Designing a minibinder against a transport-associated OB domain

An arginine on a loop, with more arginines close behind it in the chain, gives this site its character. Nearby lie an exposed tyrosine and several aliphatic side chains. The target is the transport-associated OB type 1 domain-containing protein from Chloroflexota, and the binder is a 65-residue miniprotein.

Target sequence: MADRVAVIQDGRVEQVAGPEEMLFYPESERVADFIGAPNILDCDYCRDLGQGIVELGCRGLKLTVPHEGGPVKKVAILPRHIYISETRPPGLIVNGFEGIVTDIRPSGNTVKIWMDVGGHNLMAEIPSYIFEEMDLAVGRQVFLILRMRRIRCYESAR

Starting binder: MPKYFLYQLSEDEVLLEVFNEESKKAYNELLAKGYTIKHAFPEDDDEVLVLLKAPKGAKPPKYVW

All structures and outcomes here come from computational prediction, and none has been tested by experiment. Each trial makes substitutions in the template, the best binder so far, and is compared with it.

1. Tyr7Glu + Tyr63Trp + Trp65Tyr. Tyr7, on the binder's first strand, lies against target Ile93, Ile145 and Arg147. In the tail, Tyr63 meets target Leu92 and Ile93, and Trp65 meets target Thr64, Val94 and Met148. According to the structural model, the combination decreases binding. Glu7 keeps only Ile93, and neither new tail residue holds a steady contact. Lost nonpolar packing is the likely cost, though it cannot be assigned to one substitution.

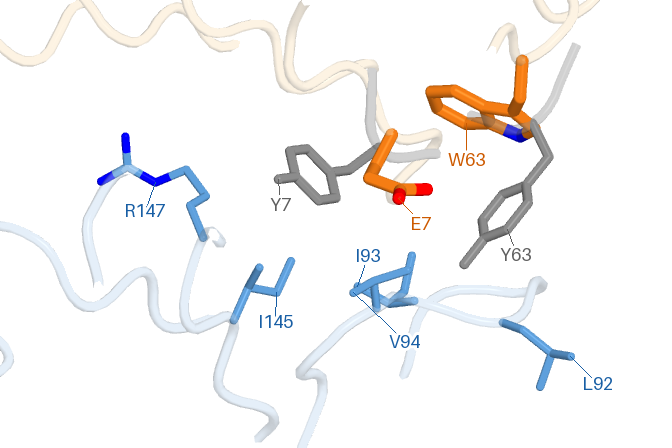
Tyr7Glu and Tyr63Trp near target Leu92, Ile93 and Ile145, with old side chains gray, new ones orange and target residues blue. Here and below, any dashes link polar atoms that lie close in one sampled model; some don't hold up in repeat predictions, and the text doesn't count them.

2. Phe5Arg + Asp44Lys + Leu49Met. Phe5, on the first strand, rests on target Met148 and Arg149. Asp44, on the third, forms a salt bridge with target Arg80, and Leu49, on the fourth, leans on target Arg147. Predicted binding worsens sharply. Arg5 only grazes Met148 and Lys44 finds no stable partner, while Met49 still reaches Arg147. Adding positive charge opposite arginines probably hurts.

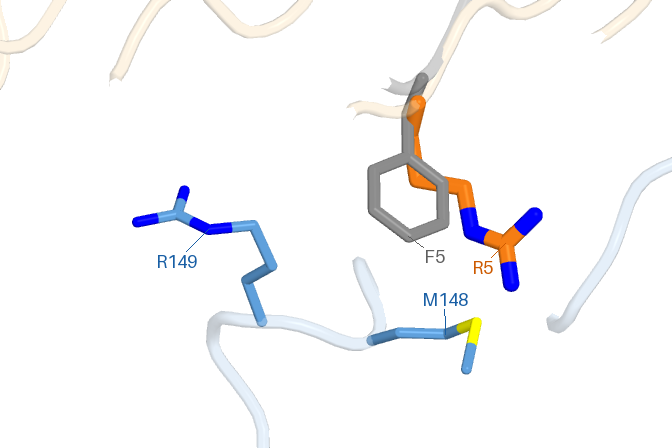
Phe5Arg beside target Met148 and Arg149.

3. Asp44Ser. This removes the carboxylate that pairs with target Arg80. The prediction for this trial: binding stays about where it was. Ser44 merely brushes target Arg80 and Arg150, so the salt bridge seems dispensable in this template. Asp44 is retained.

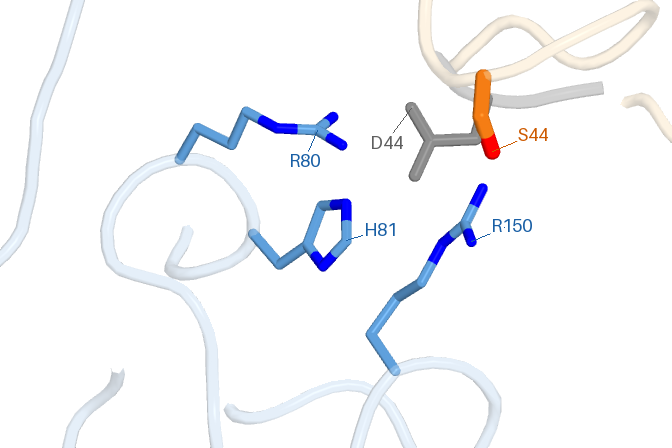
Asp44Ser with target Arg80, His81 and Arg150.

4. Leu9Phe + Glu47Asp + Tyr63Phe. Leu9, on the first strand, touches target Tyr83. Glu47, on the fourth, pairs with target Arg149 and Arg150, and Tyr63 covers target Leu92 and Ile93. If the binder takes on this set, its engagement will likely be badly impaired. Phe9 adds target Ser85, Asp47 keeps the salt bridges, and Phe63 shifts to target Val94, which binder Trp65 loses. The tail rearranges, but the contacts do not clearly explain so large a drop.

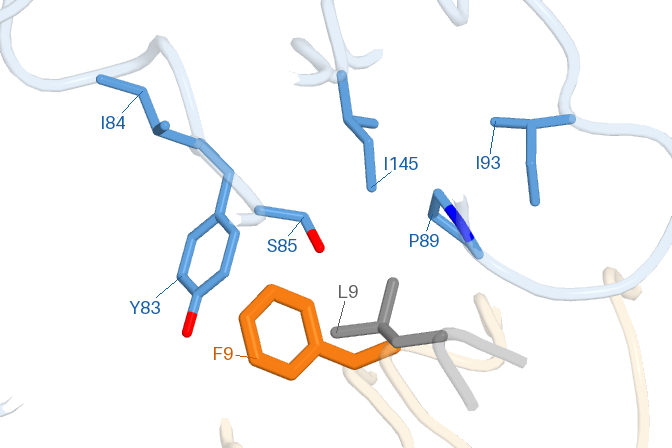
Leu9Phe near target Tyr83, Ser85 and Pro89.

5. Leu9Met. The branched leucine touches just the target's Tyr83. Within the binder, this change increases predicted affinity. Met9 keeps Tyr83 and extends to target Pro89 and Ile145, although binder His39 slips off target Tyr129. A longer, flexible side chain seems to fit this nonpolar patch better. Leu9Met enters the template.

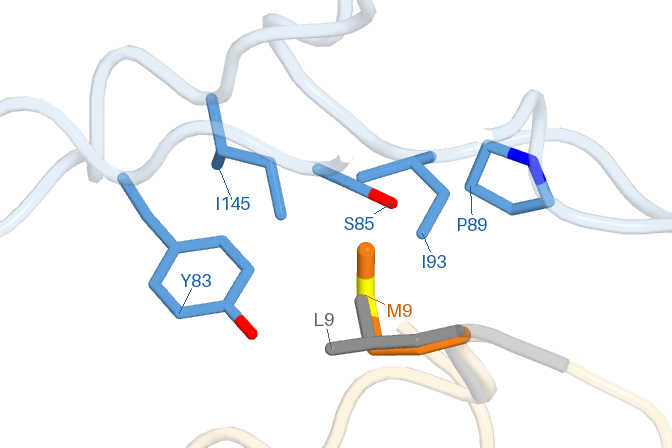
Leu9Met among target Tyr83, Pro89 and Ile145.

6. Phe5Trp + His39Leu + Leu51Tyr. Phe5 sits against target Met148 and Arg149. His39, on the third strand, touches target Ile130 and hydrogen bonds to Glu133 of the same helix, while Leu51, on the fourth, skims target Tyr83. According to the model, the set greatly decreases binding. No reliable placement of the binder emerges, so there are no new contacts to read. Crowding by the larger rings and loss of the hydrogen bond are both possible causes.

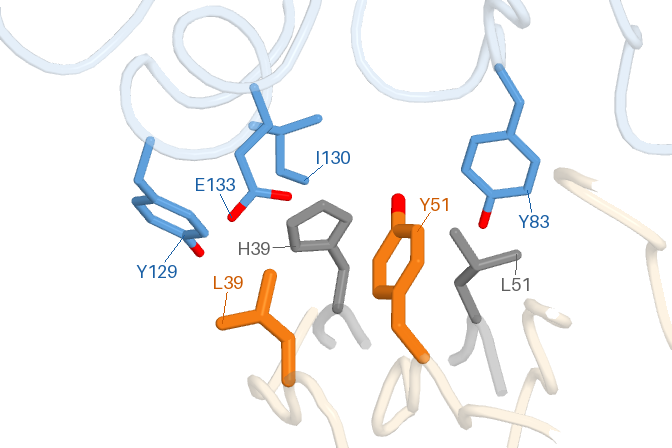
His39Leu and Leu51Tyr with target Tyr83, Ile130 and Glu133.

7. Trp65Phe. The binder's last residue lies on target Val94 and Met148. Computed binding with phenylalanine holds. Phe65 touches the same residues, which suggests that a smaller aromatic ring is enough here. The template keeps Trp65.

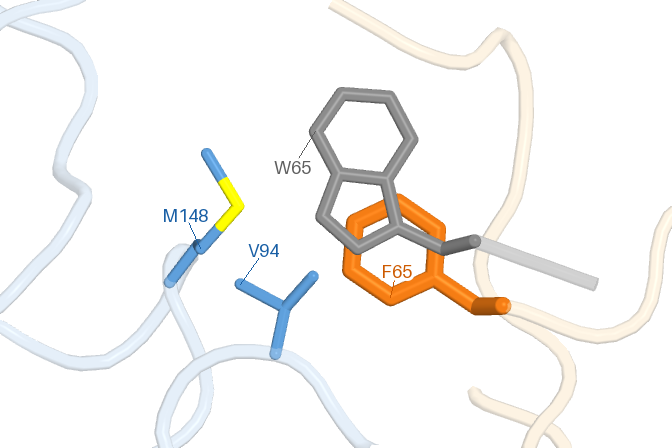
Trp65Phe beside target Val94 and Met148.

8. Glu43Ala + Glu47Arg + Leu51Gln. Glu43, on the third strand, forms salt bridges with target Arg147 and Arg150, Glu47 pairs with target Arg149 and Arg150, and Leu51 is at the edge of target Tyr83. The prediction here: binding goes down steeply. The model cannot dock the binder with confidence. Removing one negative charge and reversing another plausibly turns attraction to the arginines into repulsion.

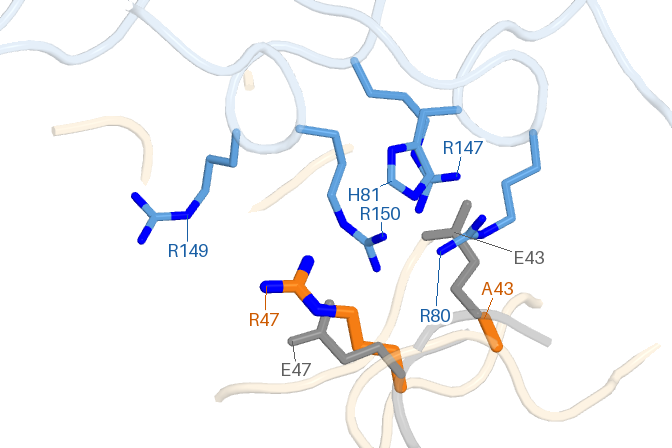
Glu43Ala and Glu47Arg facing target Arg147, Arg149 and Arg150.

9. Glu17Phe + Leu49Asn. Glu17, on the second strand, pairs with target Arg147 and Arg149, and Leu49 rests against Arg147. If the binder adopts both, its engagement is expected to be severely impaired. Phe17 still lies on Arg147 but cannot form salt bridges. Asn49 gains a hydrogen bond to that arginine, while binder Phe5 loses target Arg149 and Met1 loses target Ile53. The new hydrogen bond apparently does not make up for these losses.

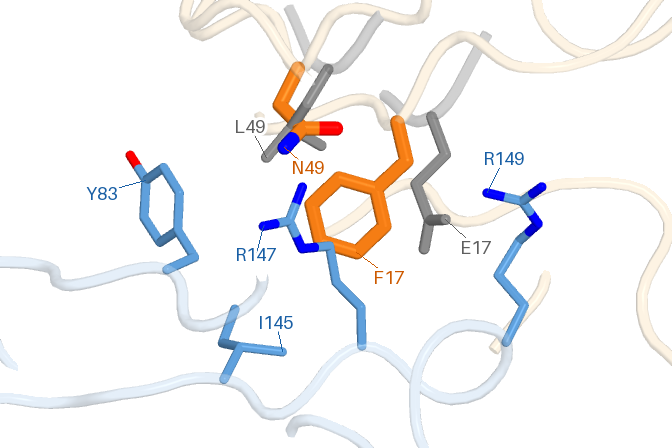
Glu17Phe and Leu49Asn around target Arg147 and Arg149.

10. Phe41Ile + Glu43Thr. On the third strand, Phe41 contacts target Tyr83 and Ile130, and Glu43 pairs with target Arg147 and Arg150. Together these changes increase the binder's modelled affinity. Ile41 touches target Pro127 and Ile130, and Thr43 makes a backbone hydrogen bond with target Arg80. Binder Asp44 gains a hydrogen bond to target His81 and a salt bridge to Arg150. The strand seems to settle more favorably, with Asp44 partly replacing Glu43. Neither substitution is tested alone, and both join the template.

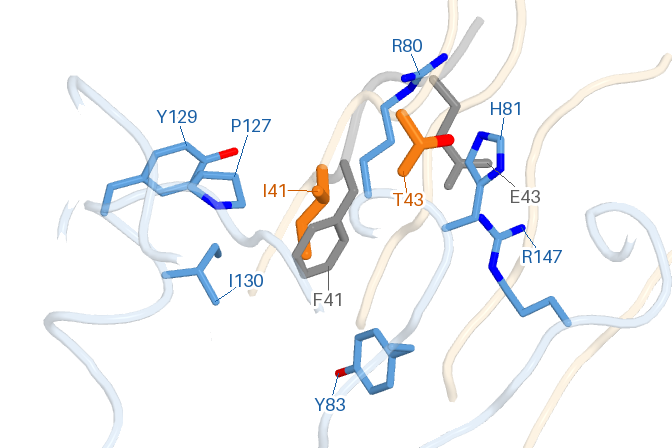
Phe41Ile and Glu43Thr near target Arg80, His81, Pro127 and Ile130.

11. Asp12Asn + Asp46Gly + Leu51Ala. The loop residue Asp12 has no lasting target contact. Asp46, also in a loop, only brushes target Arg150, as Leu51 does target Tyr83. According to the model, the set increases binding. Asn12 and Gly46 stay clear of the target, and Ala51 remains marginal. Binder His39 moves its hydrogen bond from target Glu133 to Tyr83, Ile41 now meets Tyr83, and Gln8 and Met9 let go of target Pro90 and Pro89, respectively. The benefit looks indirect, perhaps a closer fit around Tyr83. All three are carried forward.

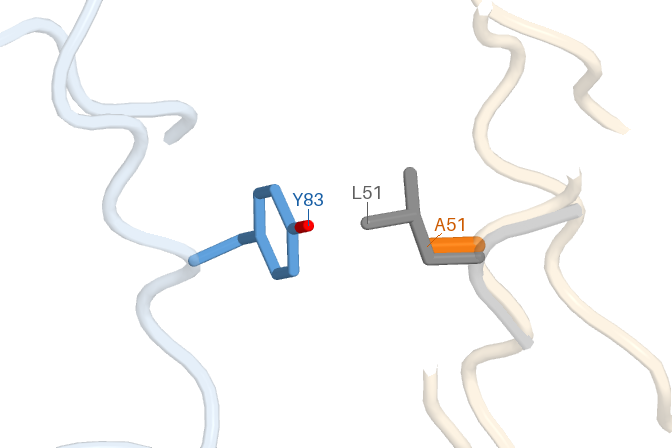
Leu51Ala beside target Tyr83.

12. Glu47Asp + Trp65Phe. Glu47 now pairs with target Arg147, Arg149 and Arg150, and Trp65 touches target Val94. Predicted binding with this pair worsens greatly. Asp47 and Phe65 keep the same partners, so the contacts offer no explanation. Because Trp65Phe was neutral in an earlier template, suspicion falls on the shorter aspartate, which may reach the arginines with poorer geometry.

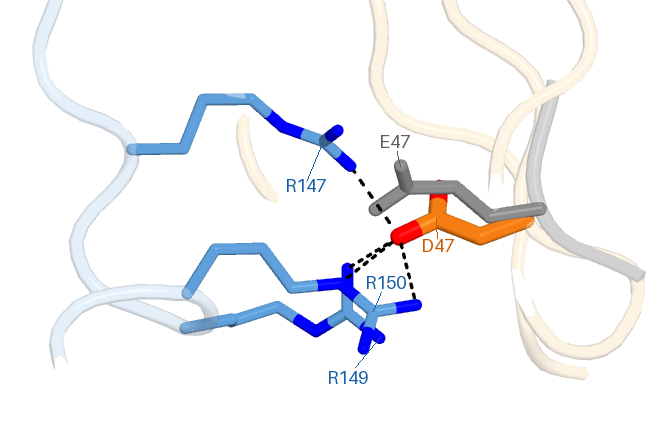
Glu47Asp facing target Arg147, Arg149 and Arg150.

13. Tyr7Asp + Ala40Ile. Tyr7 covers target Ile93 and Ile145, and Ala40, on the third strand, makes a backbone hydrogen bond with target Tyr129. The modelled result: binding goes far down. The binder's position becomes uncertain. As in trial 1, an acid at position 7 probably suits the isoleucines poorly, but the bulkier Ile40 could also disturb its strand.

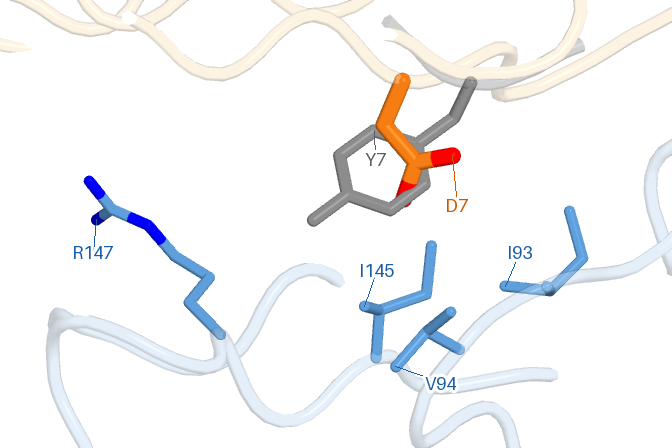
Tyr7Asp near target Ile93, Ile145 and Arg147.

14. Glu47Ala. This strips away the carboxylate shared by target Arg147, Arg149 and Arg150. If the binder takes on this substitution, its engagement will likely be greatly impaired. Ala47 hardly reaches Arg150. Binder Glu17 and Thr43 pick up that arginine, but Phe5 loses target Arg149 and Ile41 loses target Tyr83. This single change shows how much the prediction depends on Glu47, probably for both its charge and its reach.

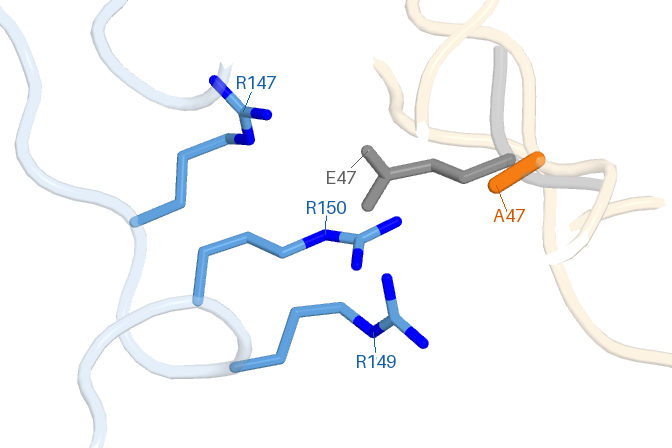
Glu47Ala with target Arg147, Arg149 and Arg150.

15. Pro42Leu. This third-strand proline has only a glancing contact with target Tyr129. The change decreases the binder's predicted affinity. Leu42 makes no consistent contact, and binder Asp44 stops lying against target Arg80, although Met9 gains target Ile93. Proline restricts the backbone, so it may help by positioning its neighbors.

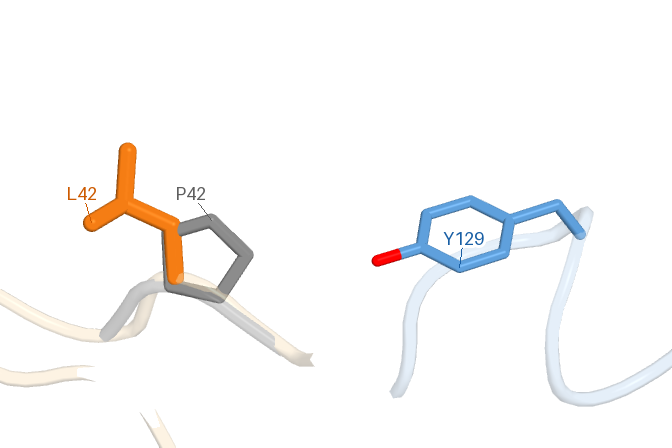
Pro42Leu beside target Tyr129.

16. Phe5Pro + Lys38Tyr + Glu47Asp. Phe5 lies on target Met148 and Arg149, Lys38 on the third strand has no regular partner, and Glu47 pairs with the arginine cluster. According to the model, this combination strongly decreases binding. No dependable complex is predicted. Proline removes the aromatic ring and may disrupt the first strand, and Asp47 again appears in a much poorer design, but their effects cannot be separated.

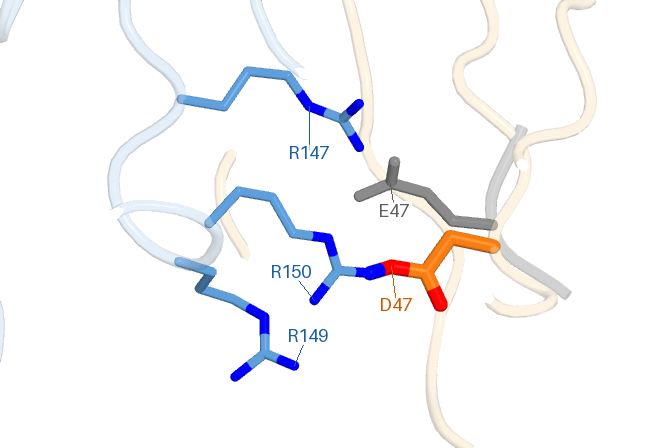
Glu47Asp opposite target Arg147, Arg149 and Arg150.

17. Glu17Asn + Glu47Lys. Both glutamates form salt bridges with target Arg147 and Arg149, and Glu47 also reaches target Arg150. Computed binding worsens drastically. The model finds no convincing arrangement of the two proteins. The cluster loses its main counter-charges and is offered a lysine, which it probably repels.

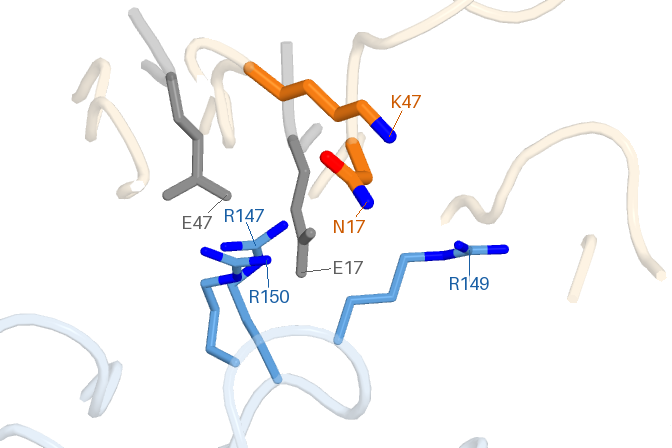
Glu17Asn and Glu47Lys near target Arg147, Arg149 and Arg150.

18. Glu47Lys + Leu49Phe. On the fourth strand, Glu47 pairs with the target's arginine cluster and Leu49 lies along its Arg147. The prediction for this pair: binding goes down heavily. Again the binder cannot be placed reliably. Charge reversal at position 47 is a plausible cause, which leaves the effect of Phe49 unknown.

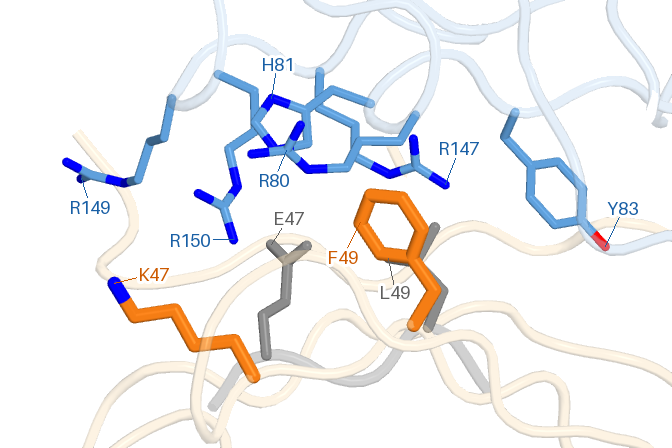
Glu47Lys and Leu49Phe near target Tyr83, Arg147, Arg149 and Arg150.

The best design is the template from trial 11, carrying Leu9Met + Asp12Asn + Phe41Ile + Glu43Thr + Asp46Gly + Leu51Ala. It is predicted to bind far better than the starting design, and its interface is modelled with confidence.

Final binder: MPKYFLYQMSENEVLLEVFNEESKKAYNELLAKGYTIKHAIPTDDGEVLVALKAPKGAKPPKYVW

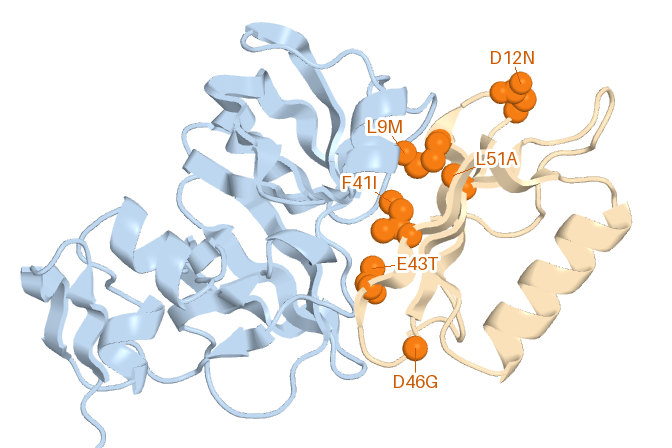
The final complex, with the target pale blue, the binder pale orange and side chains that differ from the start shown as orange spheres.

The predictions favor a binder that meets target Arg147, Arg149 and Arg150 with well-placed acids. Glutamate at binder position 47 has the clearest support, backed by Glu17, with Asp44 and Asp45 also reaching Arg150. Placement seems to matter more than total charge, since the best design gives up acids at 12, 43 and 46.

Around these salt bridges, the predictions favor nonpolar packing: Phe5 on target Met148 and Arg149, Tyr7 on target Ile93 and Ile145, a flexible Met9 on target Tyr83 and Ile145, and Leu49 along target Arg147. An aromatic ring at 65, tryptophan or phenylalanine, covers target Val94. On the third strand, the favored arrangement has His39 and Ile41 against target Tyr83 and Ile130, followed by Pro42 and Thr43.

The predictions argue against alanine at 47 and leucine at 42, each tested alone. On the weaker evidence of combined substitutions, they also discourage positive charges facing the arginines, aspartate at 47, losing Glu17 or Phe5, and an acid at 7.